The starting design was a 118-residue nanobody (VHH) set against a helix, neighboring strands and the C-terminal loop of a pleckstrin homology (PH) domain-containing protein from Actinomycetes. All structures and binding outcomes here were computed, not measured in an assay.

Target: MSSETDGERYGFAFDHRLLRPLALLGIRPSTCGLVIAPDELLVRFGPWRVRTTPDNVAGAEVTGPYQAWKAIGVRVSWADRGLTFGTSTERGVCIRFHRPVPGAEPTGRLRHPGLTLTLADPSAVADRLQDMVSAPR

Starting nanobody: QVQLQESGGGLVQAGGSLRLSCTTSGFISRFLQVSWFRQAPGEEREFVGRIRTSNGSTRYADSVKGRFTISRDNAKNTFYLQMNSLKTEDTAVYYCAAQGRNNFRWYWGQGTQVTVSS

The two are predicted to dock like this:
């Protein structure tokens, strides 16, 4: 298991008007983040977790803006099953996976081919994640 | 339908230069990145370098850093691989590959031969 000092850490951008409502769900700046480590990608979003490996990253790009009712909190798009962890509406990173990941609920039965995160520096994160992407054979 | 076509391959003496082109069948904004790969006979395909379409950022394999440069011409929907200070070890078939925006699929060209003679 990688130590916390071995990974690159990225925080979420919180709209100040949403701090109190999100905190009621355990979603605070201190409980949210993305860690990129050599053998692990870990997203914390309050009590929610997504864990995968760098080789599962198929692509990443900056997206936004978002409609609040589709983006704030934990959201699942029924059109494409994408998962969104949202703390603001301006910009984020959309990550696509080769193998869908669990994360919206405790059973792991829902699997998501994509994950959108409203990070503080989405351009830097998208660039970093795209460095992991290899062309399939 | 996405199509990639490489050109510019050929025979060149060691120490020489060559520029490969990869022309796409549509606007460059259709892609997240374009990568160059090469494959010598009997060897596995090797990553050479890539350029990100959003900001032009490049990255190269260690074996070619400082000698190869990737660039683009948006008006011509074309990506270039400038190869300088060529070595006999650079002899290979060179492929361009592009990753599509939104679908994240990879599209491959047919390859162009580069032969470096001593």

Numbering is sequential along each chain, with no antibody scheme. The nanobody's CDR2 faced the acidic target helix: R52 formed salt bridges with target D127 and D131, R50 paired with D131, and N55 hydrogen-bonded to D127. Binder L32, R101 and F104 lay against the target strands carrying G59, E61 and R96, while binder Q99 linked strand and helix. Binder F37, W106 and W108 gathered around A135 in the target's loop.

Each step was made on the template, meaning the best design so far, and every substitution was in the binder.

The first step combined R52→Q, N55→M, R101→H and F104→N, and it sharply lowered predicted affinity. No reliable pose emerged. Losing the charge pairs from R52 to the target helix and from R101 to target E61 probably hurt, but the blame could not be divided.

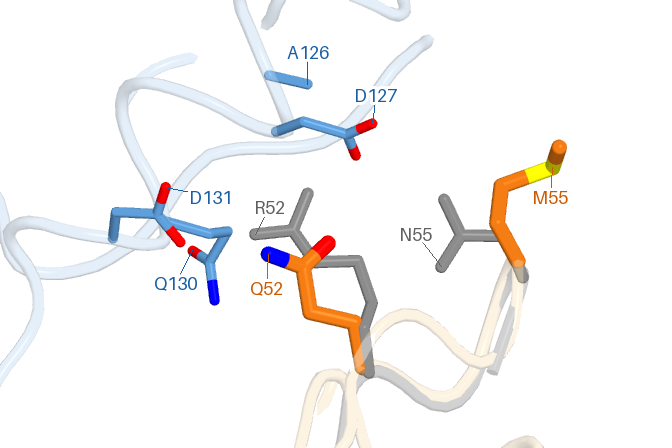
R52→Q and N55→M overlaid on the template pose near target D127, Q130 and D131, with old side chains gray, new ones orange and target residues blue. Only one of the repeated predictions is pictured each time, with dashes for its possible hydrogen bonds; the text follows the consensus of the predictions, so the two can differ.

In the Q33→L variant, predicted recognition of the target was poorer than in the template. This CDR1 glutamine had only grazed target Q130 and V133, and the variant could not be placed with confidence, so the contacts offered little explanation.

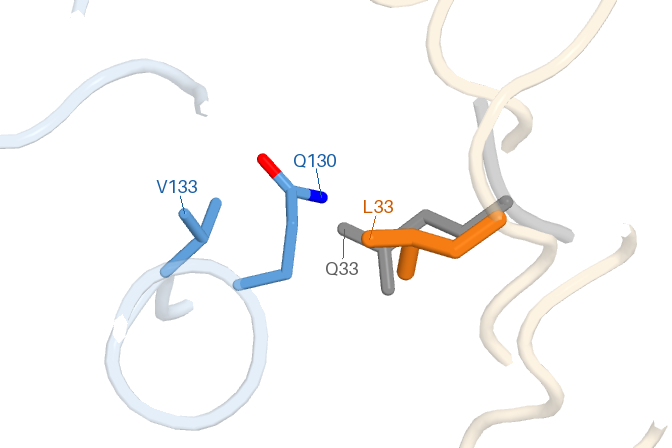
Q33→L beside target Q130 and V133.

According to the model, Q33→D, R52→V, F104→W and W106→Y together greatly decreased binding. The two CDR3 positions stayed aromatic but changed size, and valine had no charge to offer target D127 and D131. Either might have mattered, though the pose was too uncertain to tell.

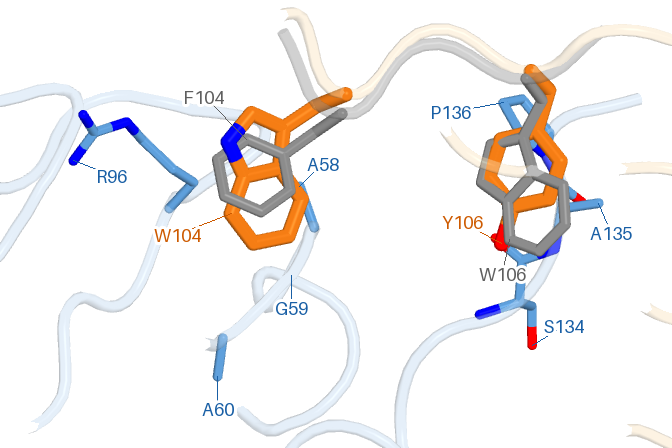
F104→W and W106→Y overlaid on the template pose near target G59, R96 and S134 to P136.

Q99→L cut predicted affinity steeply. The CDR3 glutamine had hydrogen-bonded to target Q130 and the backbone of target A58. Leucine's side chain can make neither bond, which may be why the complex had no dependable pose.

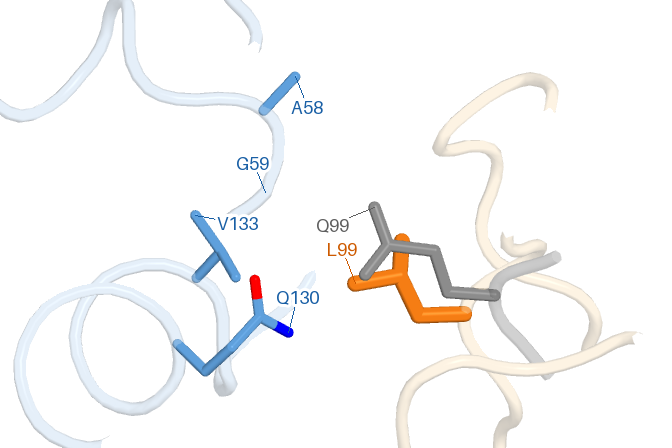
Q99→L near target A58, G59, Q130 and V133.

With L32→F, Q33→F, R52→K and R105→D, modelled recognition was far poorer than in the template, and the nanobody's placement was unclear. L32 had rested against target E61, where bulkier rings in CDR1 might not have fitted. Lysine kept the charge at 52 but lacked arginine's broad guanidinium group, which readily engages several acceptors at once. R105 had made no lasting contact.

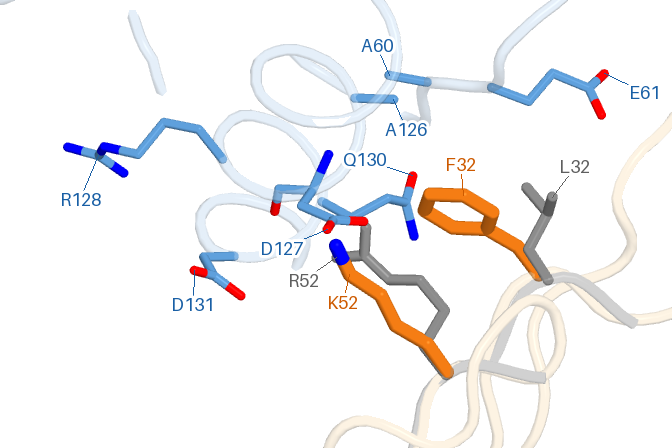
R52→K and L32→F overlaid on the template pose near target E61, D127 and D131.

The model indicated that L32→F, Q33→F and R52→K, this time with S57→G, greatly decreased binding. S57 in CDR2 had not engaged the target, and again there was no trustworthy complex to inspect. The repeat cast suspicion on the three shared substitutions without singling one out.

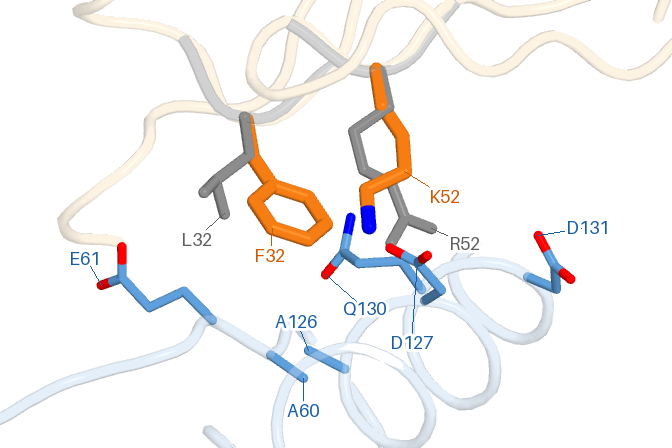
R52→K and L32→F overlaid on the template pose beside target A60, E61, D127, Q130 and D131.

Q99→E lowered predicted affinity by a wide margin and left the pose unresolved. Glutamate has nearly the shape of glutamine, but it is charged and cannot donate a hydrogen bond. The site between target A58 and Q130 therefore seemed to need the neutral amide as well as the right size.

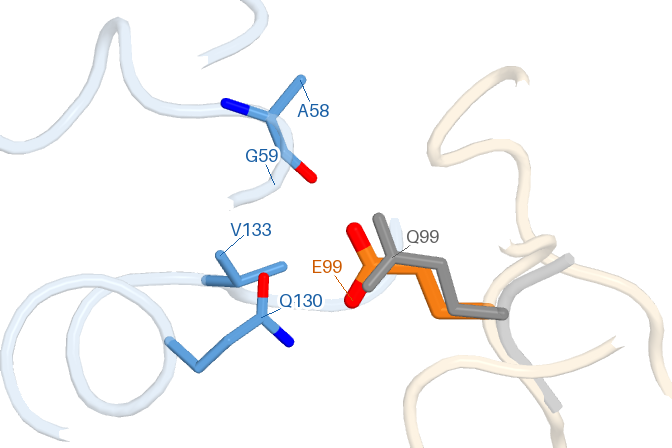
Q99→E overlaid on the template pose near target A58 and Q130.

In the W106→V variant, computed recognition fell far below the template's. The tryptophan had spread across target S134, A135 and P136. A small branched side chain probably could not cover that stretch of loop as the flat indole did, and no convincing arrangement took its place.

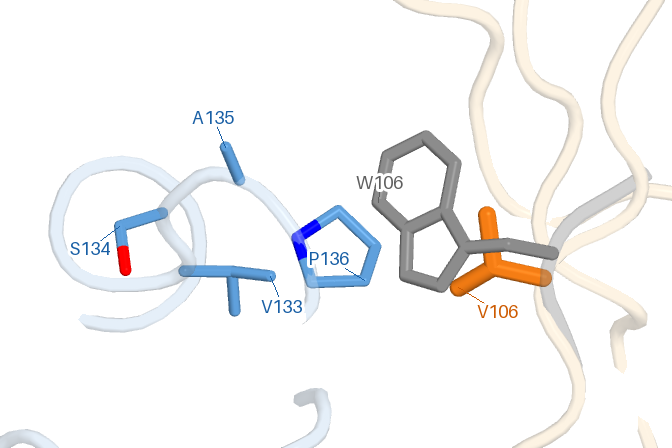
W106→V beside target V133 to P136.

According to the model, F104→E strongly decreased binding. The phenyl ring had lain over target G59 and against R96, and glycine's lack of a side chain leaves room for a ring to approach the backbone. Glutamate might in principle have paired with R96, but no reliable pose supported that. The packing was likely what counted.

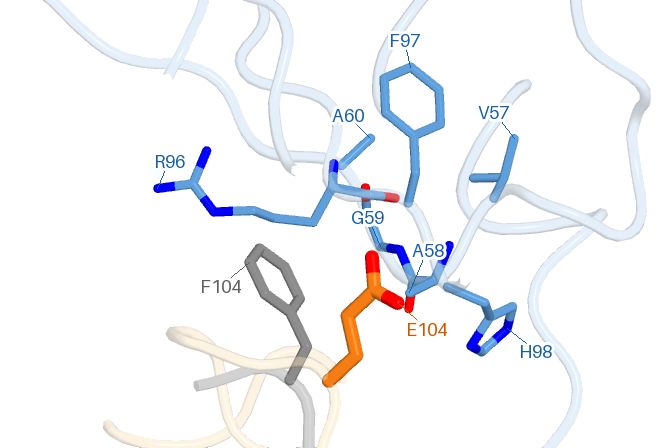
F104→E overlaid on the template pose near target G59, A60 and R96.

The combination of L32→T, R52→H, R59→W and F104→T brought a large drop in predicted affinity. It shrank two side chains that had packed on the target strands and removed the arginine spanning target D127 and D131. Binder R59 had only brushed D131. With the pose in doubt, these effects could not be separated.

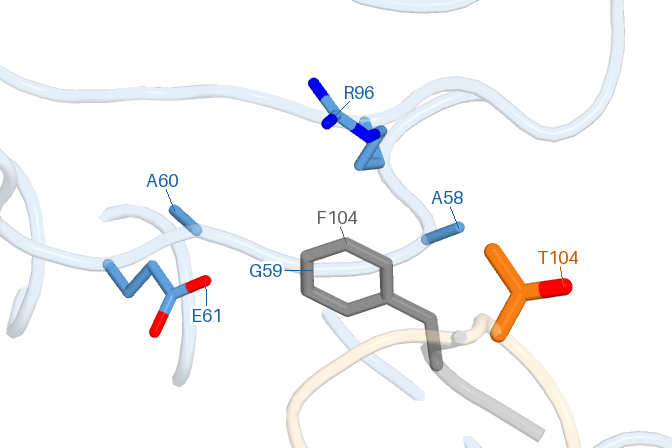
F104→T overlaid on the template pose near target G59, E61 and R96.

In the variant carrying R50→K, R59→H, R101→Y and W106→M, expected recognition was much poorer, with no well-defined complex. Tyrosine could not keep R101's salt bridge to target E61, and methionine lacked the ring that had covered the target loop. The latter echoed W106→V, although this step did not isolate it.

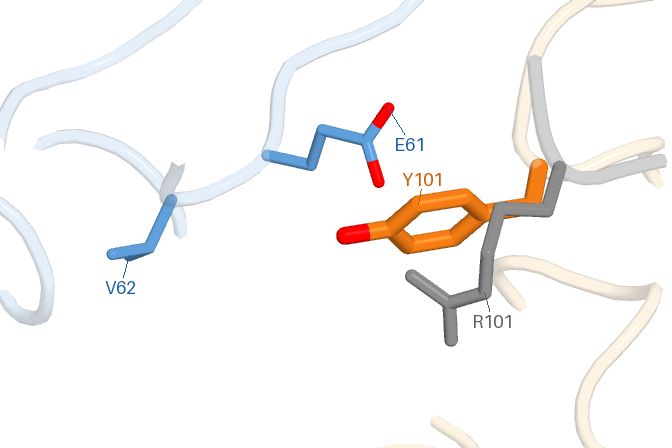
R101→Y overlaid on the template pose near target E61 and V62.

By the model's account, Q99→D severely decreased binding and gave no credible pose. Aspartate shares glutamate's lack of a donor and has less reach toward target A58 and Q130. Leucine and both acids had now fared badly here, consistent with a need for glutamine's amide.

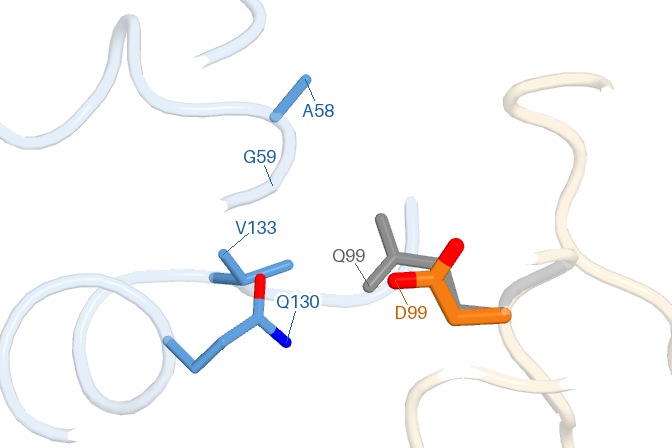
Q99→D overlaid on the template pose near target A58, G59 and Q130.

Q33→N, N55→G, N102→G and R105→P together left predicted affinity about unchanged, so the template stayed. N102 in CDR3 had only skimmed target E61, whereas G102 hydrogen-bonded to it through the backbone, and R50 gained a bond to the backbone of target Q130. Meanwhile, position 55 lost its bond to target D127, N33 just grazed Q130, and P105 stayed clear of the target. Gains and losses may have cancelled.

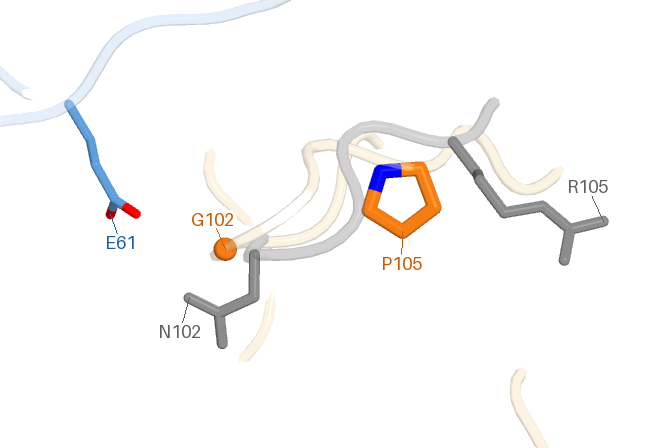
N102→G and R105→P shown with target E61.

With L32→F, Q33→N, T53→I and G100→A, modelled recognition was far poorer and the pose indeterminate. Neither T53 nor G100 had held a steady contact, though extra bulk could have reshaped their loops. Every variant containing L32→F had done badly, but always with other substitutions present.

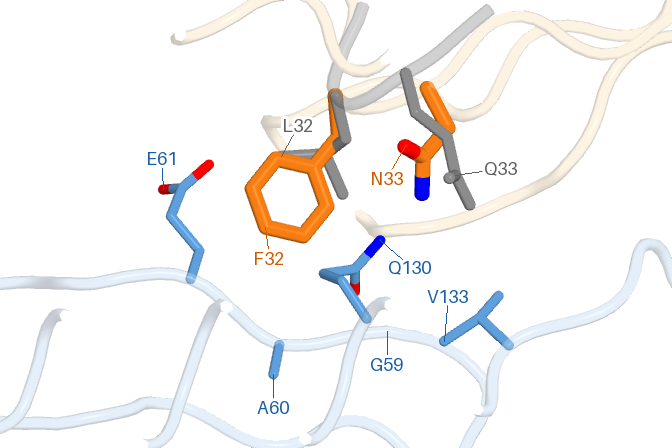
L32→F and Q33→N near target E61, Q130 and V133.

According to the model, N102→G alone greatly increased binding, and this variant became the template. A glancing contact with target E61 again turned into a backbone hydrogen bond, plausibly because glycine let CDR3 bend its main chain toward the carboxylate. The gain came even though N55 lost its bond to target D127 and R101 now only brushed E61. It also suggested that the three substitutions accompanying G102 earlier had together masked its benefit.

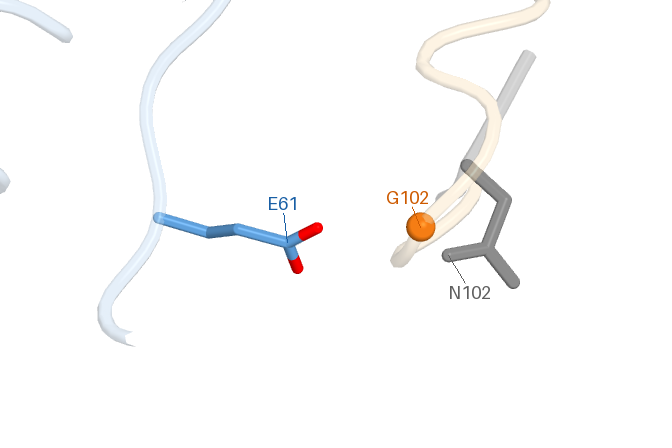
N102→G beside target E61.

On that template, L32→T, Q99→K, R101→H and G102→K drastically lowered predicted affinity. No reliable pose remained. The step replaced both the glutamine linking target A58 to Q130 and the glycine bonded to target E61, two residues whose value single substitutions had already indicated.

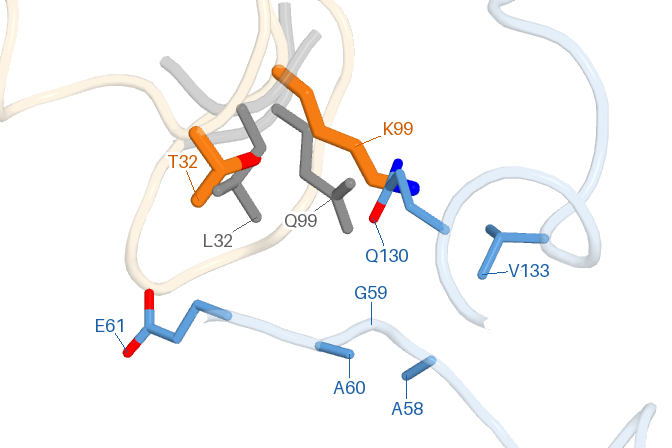
Q99→K and L32→T near target A58, E61 and Q130.

In the variant with I28→T, Q33→E, S57→K and R105→I, predicted recognition improved over the template, and all four were carried forward. Where serine had made no steady contact, K57 formed salt bridges with target D127 and D131, a natural match for that acidic helix. N55 regained its bond to D127, and R52 added one to the backbone of target Q130. T28 and I105 stayed off the target, and E33 lightly touched Q130 and V133. K57 offered the most visible explanation, but it was never tested alone.

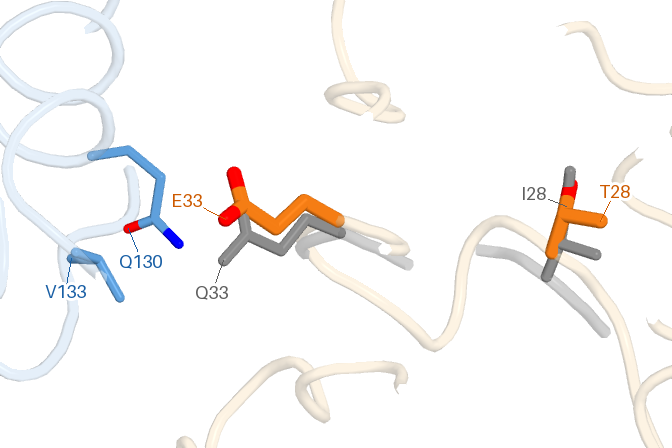
Q33→E and I28→T shown with target Q130 and V133.

The model indicated that the reversion E33→Q decreased binding, so E33 was kept. Both residues made only marginal contact with target Q130 and V133. The step showed that glutamate contributed in this background, for reasons the contacts did not reveal.

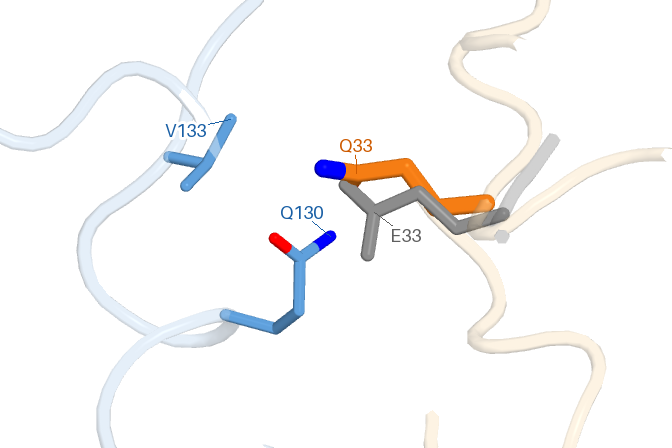
E33→Q beside target Q130 and V133.

The best design of the series carried I28→T, Q33→E, S57→K, N102→G and R105→I. Its predicted binding was far better than the start's, and its interface was modelled with confidence.

Final nanobody: QVQLQESGGGLVQAGGSLRLSCTTSGFTSRFLEVSWFRQAPGEEREFVGRIRTSNGKTRYADSVKGRFTISRDNAKNTFYLQMNSLKTEDTAVYYCAAQGRGNFIWYWGQGTQVTVSS

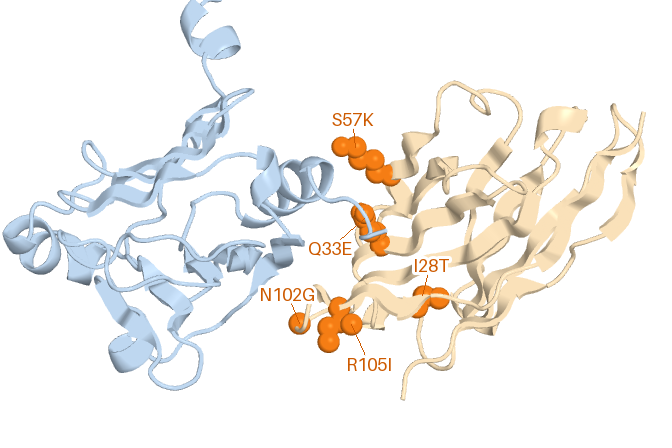
The whole final complex, with the target pale blue, the nanobody pale orange and the side chains that differ from the start as orange spheres.

Overall, the predictions favored a positively charged CDR2 against target D127 and D131, with binder R50, R52 and K57 forming salt bridges and N55 adding a hydrogen bond. Along the strands, they favored glutamine at binder position 99 to link target A58 and Q130, glycine at 102 for a backbone bond to target E61, and phenylalanine at 104 over target G59 and R96, with binder L32 packed against E61. The target loop around A135 was best served by tryptophan at binder 106, supported by framework F37 and W108. At binder 33, glutamate was preferred to glutamine, and glutamine to leucine. The clearest things to avoid were leucine or an acid at 99, glutamate at 104 and valine at 106. Replacing L32, R52 or R101 also went with large predicted losses, though only ever alongside other substitutions.